# A strand and a helix against a short chain dehydrogenase

The surface covered by this minibinder had two main parts: an exposed strand of the target, a short chain dehydrogenase, and a largely hydrophobic patch formed by a neighboring helix and loops. The 83-residue binder paired its first strand with the target's strand and laid its first helix across the patch.

Target sequence: MRAQRSGRIVNIGSRAGLGPDAGSSIYNASKYALEGITGALALELAPFGIQATVIEPGVFRTDFLDSSSLAQTASSITDYDDGPAGREHREWIEQNNHLQLGDPVKGAALIYEAVTTDPMPPRLPMGRDAVEVLEQRAVDDVAALAPWRERSLATAAD

Starting binder: MRVIFNVVEAGQQQTGEIPVDADTGNQLDIDLDRDEDDPDPVMREYVRFVRALYVALAKNFAAEQGKRSVLVRNGDRVETVPV

Here is the predicted structure of the unmutated complex.
């Protein structure tokens, strides 16, 4: 029987586990649960030299064949350019081109780097949107706590 | 060292394993846990993306170990993918 002292567990989560989106409550709940499960697993397995992380992909290419389907979608959006909304539509496409460029090959290279690093990161967002959600949540959570912090601490038993 | 690659989706769980220290000659063997198509087209694309990610990750490990290919098992299907 092989020793269990050098394993790596990589759970694939989602940006949806980093912050809620309106209208996606069940999907968000399942991805939030995975965050909690992975964190607990990491703590339980650490004494055995086993590490666990959750990968949190943002928006990646959904067309595994090529990027031409995404380009067609962007072109179709441009084809709806009829009047004053056209400038806003074009600007939206320009801003979102980078968000739609999640590349599974680059994603795999990042995961490979993470799983061969000791220690592994306890969580790993992939893609700009996922990174930004994680960073903004940290800032927002601390800010939201600030006016309540002392009252929350005052509930400690003597 | 074992690398376990898990996908959890819509009440389903898929597990892939990359036996990075297995002595299997010039191939790195991986096993895909699930191959069932989801009726939801968004979920089908998500599953395809994650499976592509898993194969690409296995190729990174195979290249580092000097393996020449990845053997992908998917139920009864077996496929060899060059590194």
């Amino acid at each position: 029987m092989r020793a269990q002292r050098s394993g790596r567990i990589v759970n694939i989560g989602s940006r949806a586990g980093l912050g809620p989106d309106a209208g996606s409550s069940i999907y968000n709940a399942s991805k939030y649960a995975l965050e909690g499960i992975t964190g607990a697993l990491a703590l339980e397995l650490a004494p055995f030299g086993i590490q666990a992380t959750v990968i949190e992909p943002g928006v990646f290419r959904t067309d595994f064949l090529d990027s031409s389907s995404l380009a067609q979608t962007a072109s179709s959006i441009t084809d709806y350019d009829d009047g004053p909304a056209g400038r806003e539509h074009r600007e939206w496409i320009e801003q979102n081109n980078h968000l739609q460029l999640g590349d599974p090959v680059k994603g795999a290279a990042l995961i490979y780097e993470a799983v061969t690093t000791d220690p592994m990161p306890p969580r790993l967002p992939m893609g700009r949107d996922a990174v930004e959600v994680l960073e903004q949540r940290a800032v927002d959570d601390v800010a939201a706590l600030a006016p309540w912090r002392e009252r929350s601490l005052a509930t400690a038993a003597d | 060292m074992r690398v376990i690659f898990n996908v959890v989706e819509a009440g389903q769980q898929q597990t892939g394993e990359i036996p990075v220290d297995a002595d299997t000659g010039n191939q790195l063997d991986i096993d895909l846990d699930r191959d069932e198509d989801d009726p939801d087209p968004v979920m089908r694309e998500y599953v395809r993306f994650v499976r592509a990610l898993y194969v690409a990750l296995a190729k990174n490990f195979a290249a580092e170990q000097g393996k020449r290919s990845v053997l992908v098992r998917n139920g009864d299907r077996v496929e060899t993918v060059p590194v």

Each trial made one or two substitutions in the current lead, the best design up to that point. All structures and changes in binding described here were computed, and none was measured.

## The helix and its neighboring strand

Trial 1 made F61L in the binder's helix, and predicted binding was reduced. F61 had rested against Y112, V115 and T116 on the target's helix. The leucine variant could not be placed reliably, so its contacts were unknown, but a smaller side chain may have covered this patch less well than the flat ring.

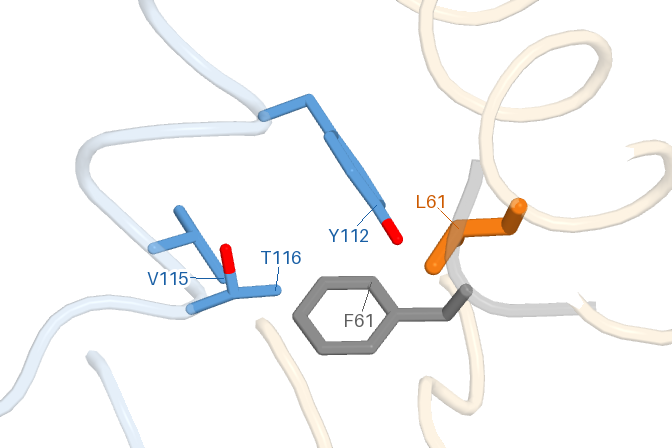
F61L beside target Y112, V115 and T116, with the old side chain in gray, the new one in orange and target residues in blue. In every panel, a dashed line is a polar contact in that particular model; the text goes by what most predictions agree on, which may be fewer bonds.

Trial 2, R48K, left predicted binding essentially unchanged. Neither positively charged side chain made a lasting contact from this helix position. The binder shifted and its E45 met target Y80, to no evident benefit, so the starting design remained the current lead.

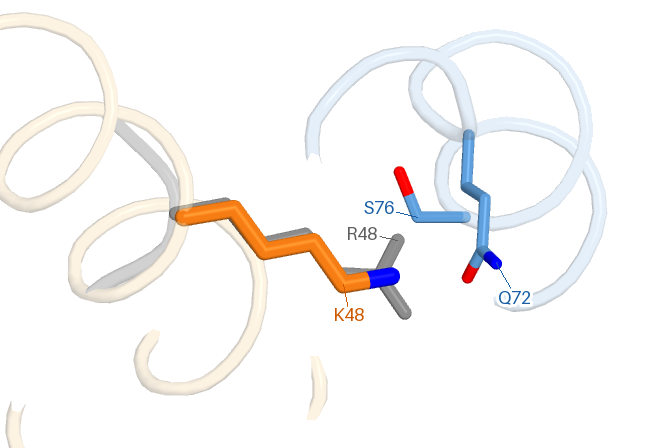
R48K near target Q72 and S76, with the old binder laid onto the new pose.

Trial 3 combined F5W in the strand with F61W in the helix, and it ranked lower. Binder F5 had lain against target V10 and I12, while F61 covered the patch around target Y112. The variant had no dependable bound structure. Tryptophan may have been too bulky at either site, but the two effects could not be separated.

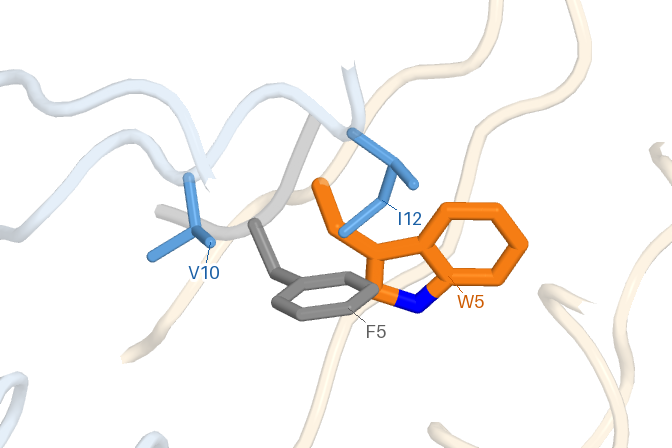
F5W beside target V10 and I12.

In trial 4, the strand substitution V7T made little difference to computed binding. Valine had only grazed target I12, whereas threonine, similar in shape but carrying a hydroxyl, formed a hydrogen bond to that residue's backbone. The new bond may have merely repaid the cost of taking polar groups out of water.

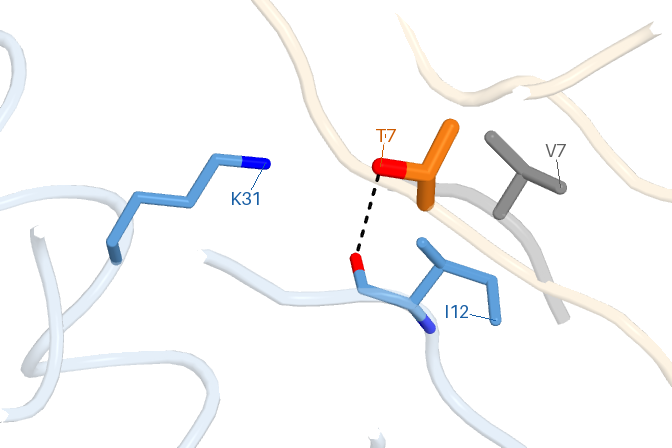
V7T near target I12 and K31.

Trial 5 paired A22D in a loop with E64H in the helix and ranked about level with the current lead. Binder position 22 had no persistent contact before or after. H64 packed against target Y112 and hydrogen-bonded to it, where glutamate had hardly reached it. The binder also shifted: among other changes, its F49 traded target F60 for F64, and its F5 left target I12. Gains and losses may have cancelled.

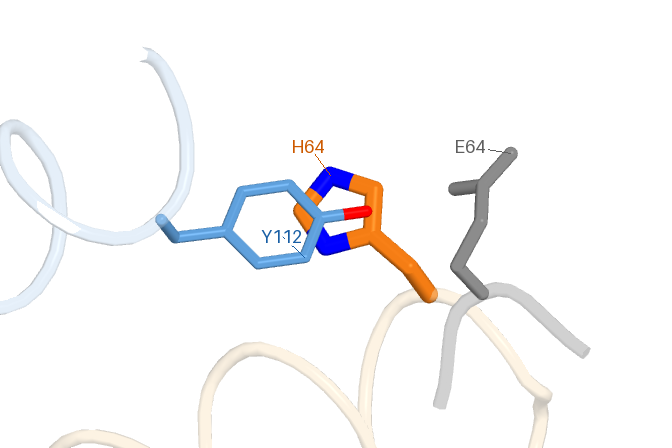
E64H beside target Y112.

## Along the paired strands

Predicted binding held steady with N6E in trial 6. Binder N6 had made backbone hydrogen bonds with target V10 and I12, and had also packed against and hydrogen-bonded to target N11. In a shifted pose, glutamate kept only the backbone bonds, suggesting that strand pairing mattered more here than the contact with N11.

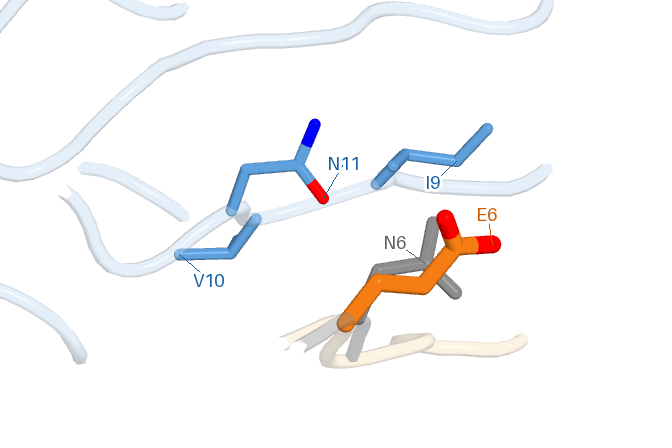
N6E alongside target I9, V10 and N11.

Trial 7 introduced M1V at the start of the strand and F61V in the helix, and computed binding went down. Binder M1 had leaned on target R8, and F61 on the target's helix, but the variant gave no trustworthy pose for comparison. Losing the ring at 61 was a plausible cause, given F61L, although M1V could have contributed. The starting design was still the current lead.

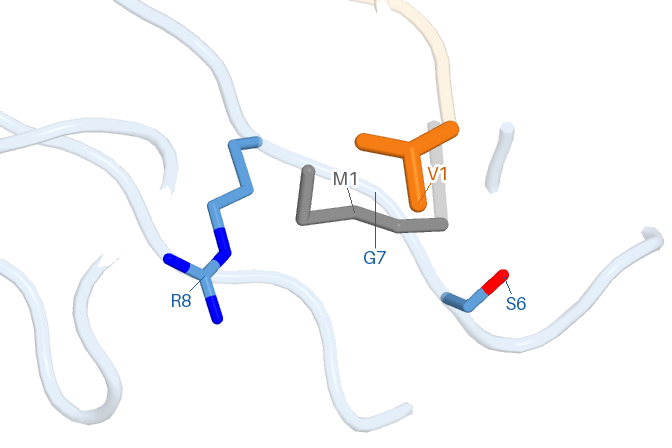
M1V near target S6, G7 and R8.

## The middle of the helix

With F49W in trial 8, predicted binding improved. Binder F49 had touched the target loop residues P57 and F60. Tryptophan instead lay against target P104 and hydrogen-bonded to the backbone of G102. Its ring NH, which phenylalanine lacks, probably suited a site that offered a backbone carbonyl amid nonpolar surface.

The pose moved as well, bringing binder E9 to target Y27, A52 to P104 and L57 to A108, while the strand lost some packing on target N11 and I12. F49W was carried forward.

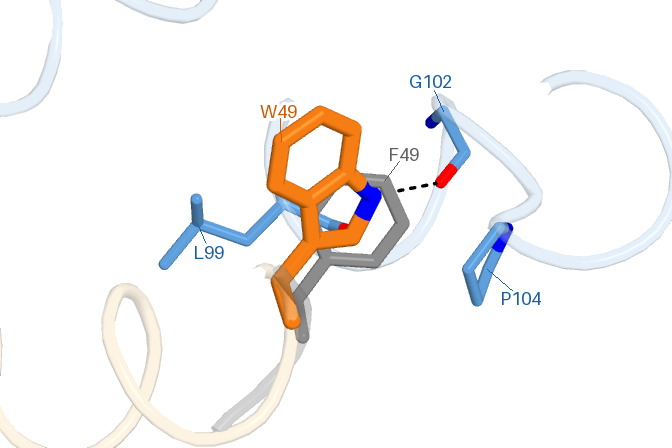
F49W near target L99, G102 and P104, with the old binder laid onto the new pose.

Trial 9, A56G, produced a large predicted gain. Alanine at this helix position had pressed on target V105, while glycine only brushed A108. The binder resettled so that its W49 reached target P57, and its F5 and N6 regained target I12 and N11, although its V3 and L57 lost target V115 and A108.

Glycine usually makes a helix less stable, but removing a methyl group here may have let the helix and strand seat better together. A56G joined F49W in the current lead.

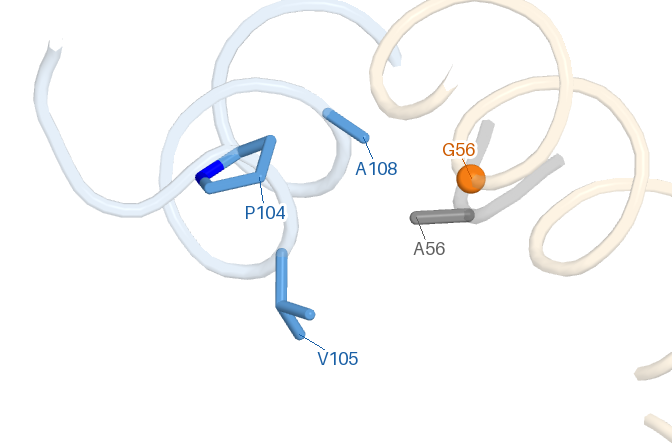
A56G facing target P104, V105 and A108.

## Across the helix, strand and loop

Trial 10 made two helix substitutions, L57I and F61Y, which together were expected to hurt binding. Binder L57 had contacted target I111 and Y112, whereas isoleucine contacted A108 and I111. Tyrosine kept the same partners as F61, and binder W49 lost a hydrogen bond to the backbone of target L101. The added hydroxyl or the altered branching may have fitted poorly, but the contacts did not single out a cause.

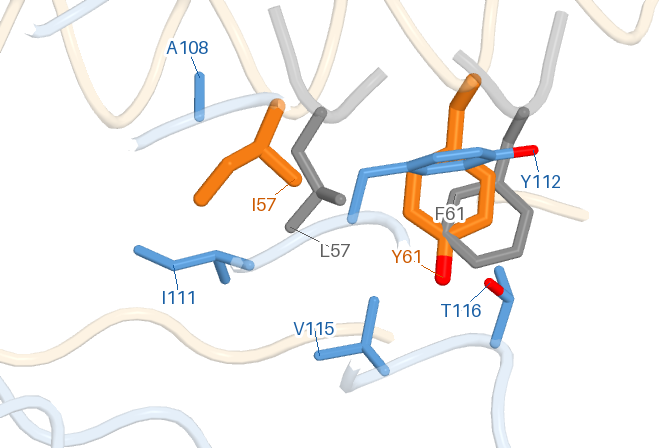
L57I and F61Y against target A108, I111, Y112, V115 and T116.

A predicted loss followed N6F in trial 11. Phenylalanine preserved the backbone pairing with target V10 and I12 and still touched N11, but gave up the hydrogen bond to it. Because N6E had shed that bond without penalty in an earlier background, the likelier problem was a bulky nonpolar ring next to a polar neighbor.

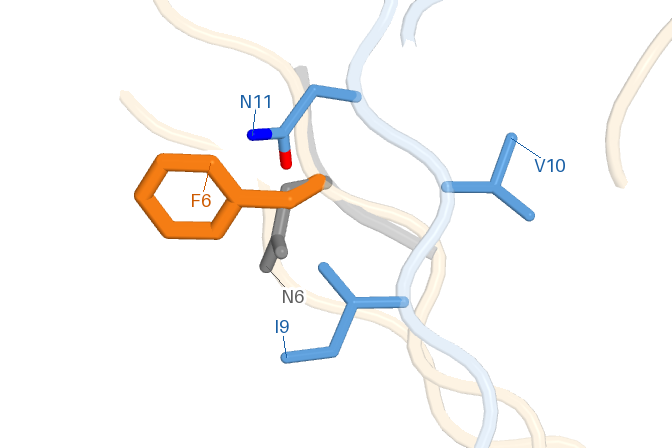
N6F alongside target I9, V10 and N11.

Trial 12 placed D40S in a binder loop, and the ranking barely moved. Aspartate had held no steady partner, while serine touched target T73. In the shifted pose, binder I4 gained target I9, but F5 lost target V10 and W49 lost its bond to target L101. The substitution was not kept.

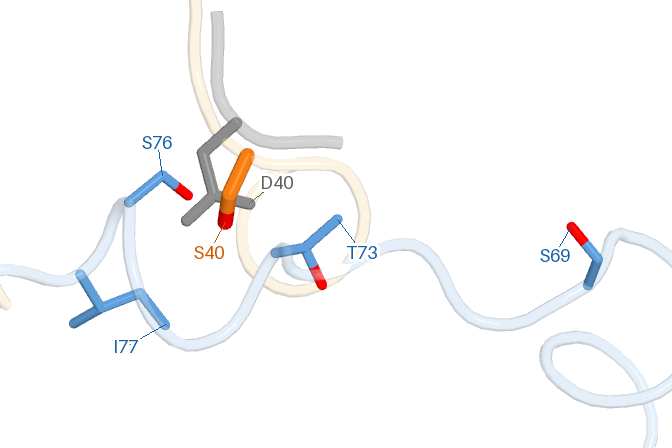
D40S near target S69, T73, S76 and I77.

Trial 13 combined V7A in the strand with L57V in the helix, and computed binding went up. Alanine maintained the contact with target I12, and V57 added target A108 to leucine's partners, I111 and Y112. Elsewhere, binder V3 reached target V115 and binder E45 hydrogen-bonded to target H98, while some strand packing and the W49 bond to target L101 disappeared.

Smaller side chains may have allowed a closer fit, though neither substitution was tested alone. Both entered the current lead.

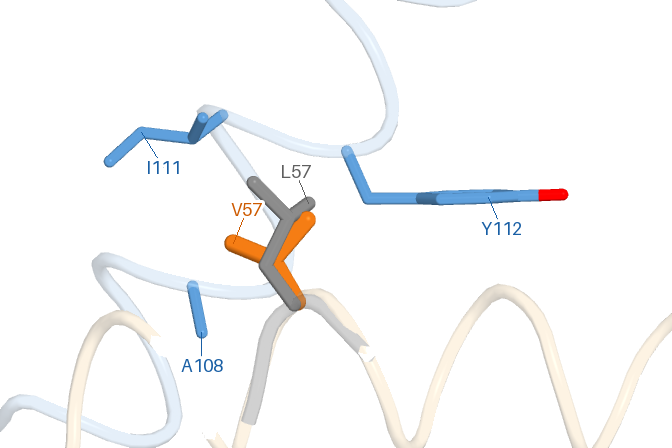
L57V against target A108, I111 and Y112.

## The edges of the interface

In trial 14, E9P in the binder's strand reduced predicted binding. Glutamate had formed a salt bridge with target K31 and had both packed against and hydrogen-bonded to Y27. Proline kept none of these contacts, and the bond from binder E45 to target H98 also vanished. The lost polar contacts were a likely cause, although proline's constrained backbone could also have disturbed the strand.

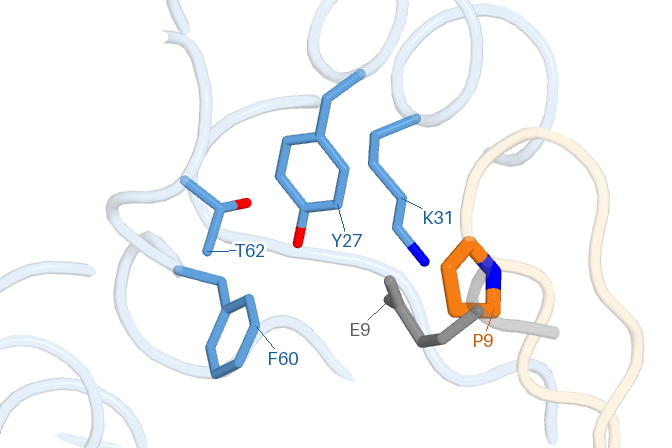
E9P near target Y27, K31, F60 and T62.

The helix substitution A52F, in trial 15, was predicted to be about neutral. Phenylalanine retained alanine's contact with target P104 and extended to V105. As the binder shifted, its W49 and L53 gained target F60 and M126, but its E45 left target H98 and its V3 left target R8. The added packing appeared to be offset elsewhere, and alanine stayed.

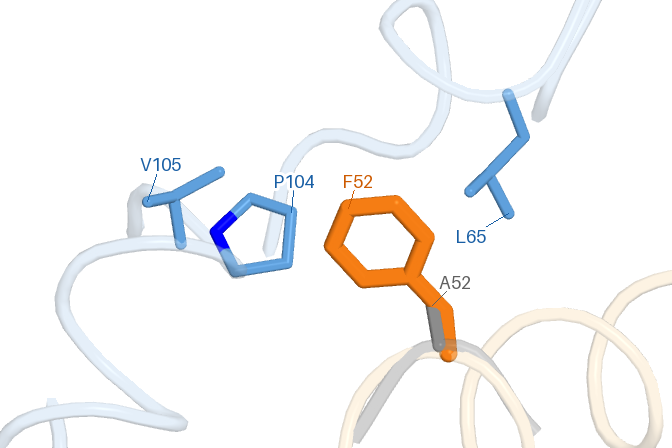
A52F near target L65, P104 and V105, with the old binder laid onto the new pose.

Trial 16 made N60L in the helix, with no appreciable change in computed binding. Both side chains rested on target Y112, and leucine also reached A109. Extra hydrophobic contact seemed to count for little at this spot, and the current lead was retained.

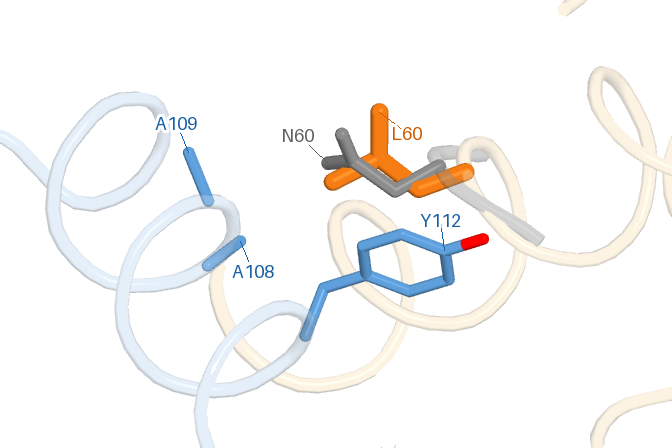
N60L beside target A108, A109 and Y112.

## The whole interface

The best design overall came from trial 13. It carried V7A, F49W, A56G and L57V, ranked far above the start and had a confidently predicted interface.

Final binder: MRVIFNAVEAGQQQTGEIPVDADTGNQLDIDLDRDEDDPDPVMREYVRWVRALYVGVAKNFAAEQGKRSVLVRNGDRVETVPV

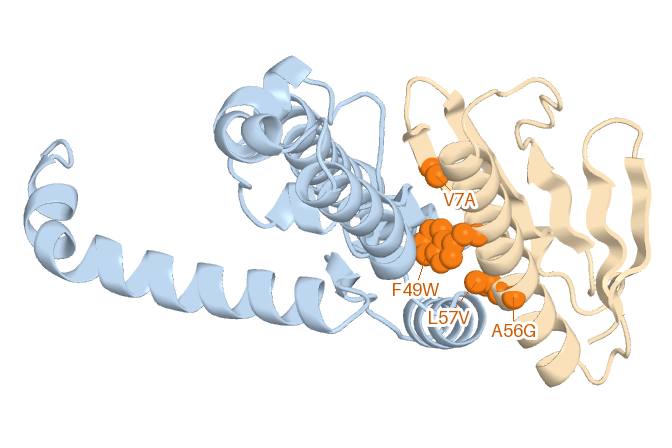
The final complex, with the target in pale blue, the binder in pale orange and side chains that differ from the start as orange spheres.

Along the target's strand, the predictions favored backbone pairing from binder positions 2, 4 and 6 to target R8, V10 and I12, supported by nonpolar side chains at binder positions 3, 5 and 7. Position 6 accepted asparagine or glutamate but fared worse with phenylalanine. At position 9, glutamate reaching target Y27 and K31 was preferred to proline.

On the binder's helix, they favored tryptophan at 49, combining broad packing with a hydrogen bond to target G102, and glycine at 56. L53 and V57 supplied aliphatic packing around target A108 and I111, with the valine's benefit seen only alongside V7A. Phenylalanine was the safest choice at 61, against target Y112, V115 and T116: every variant that replaced it ranked lower, though only leucine was tested alone.

Added contacts at binder positions 40, 52, 60 and 64 brought no clear predicted gain. Overall, the predictions favored an intact strand pairing and a helix with aromatic anchors at 49 and 61 and little bulk at 56. The changes to avoid were a bulky ring at 6, proline at 9 and the loss of F61.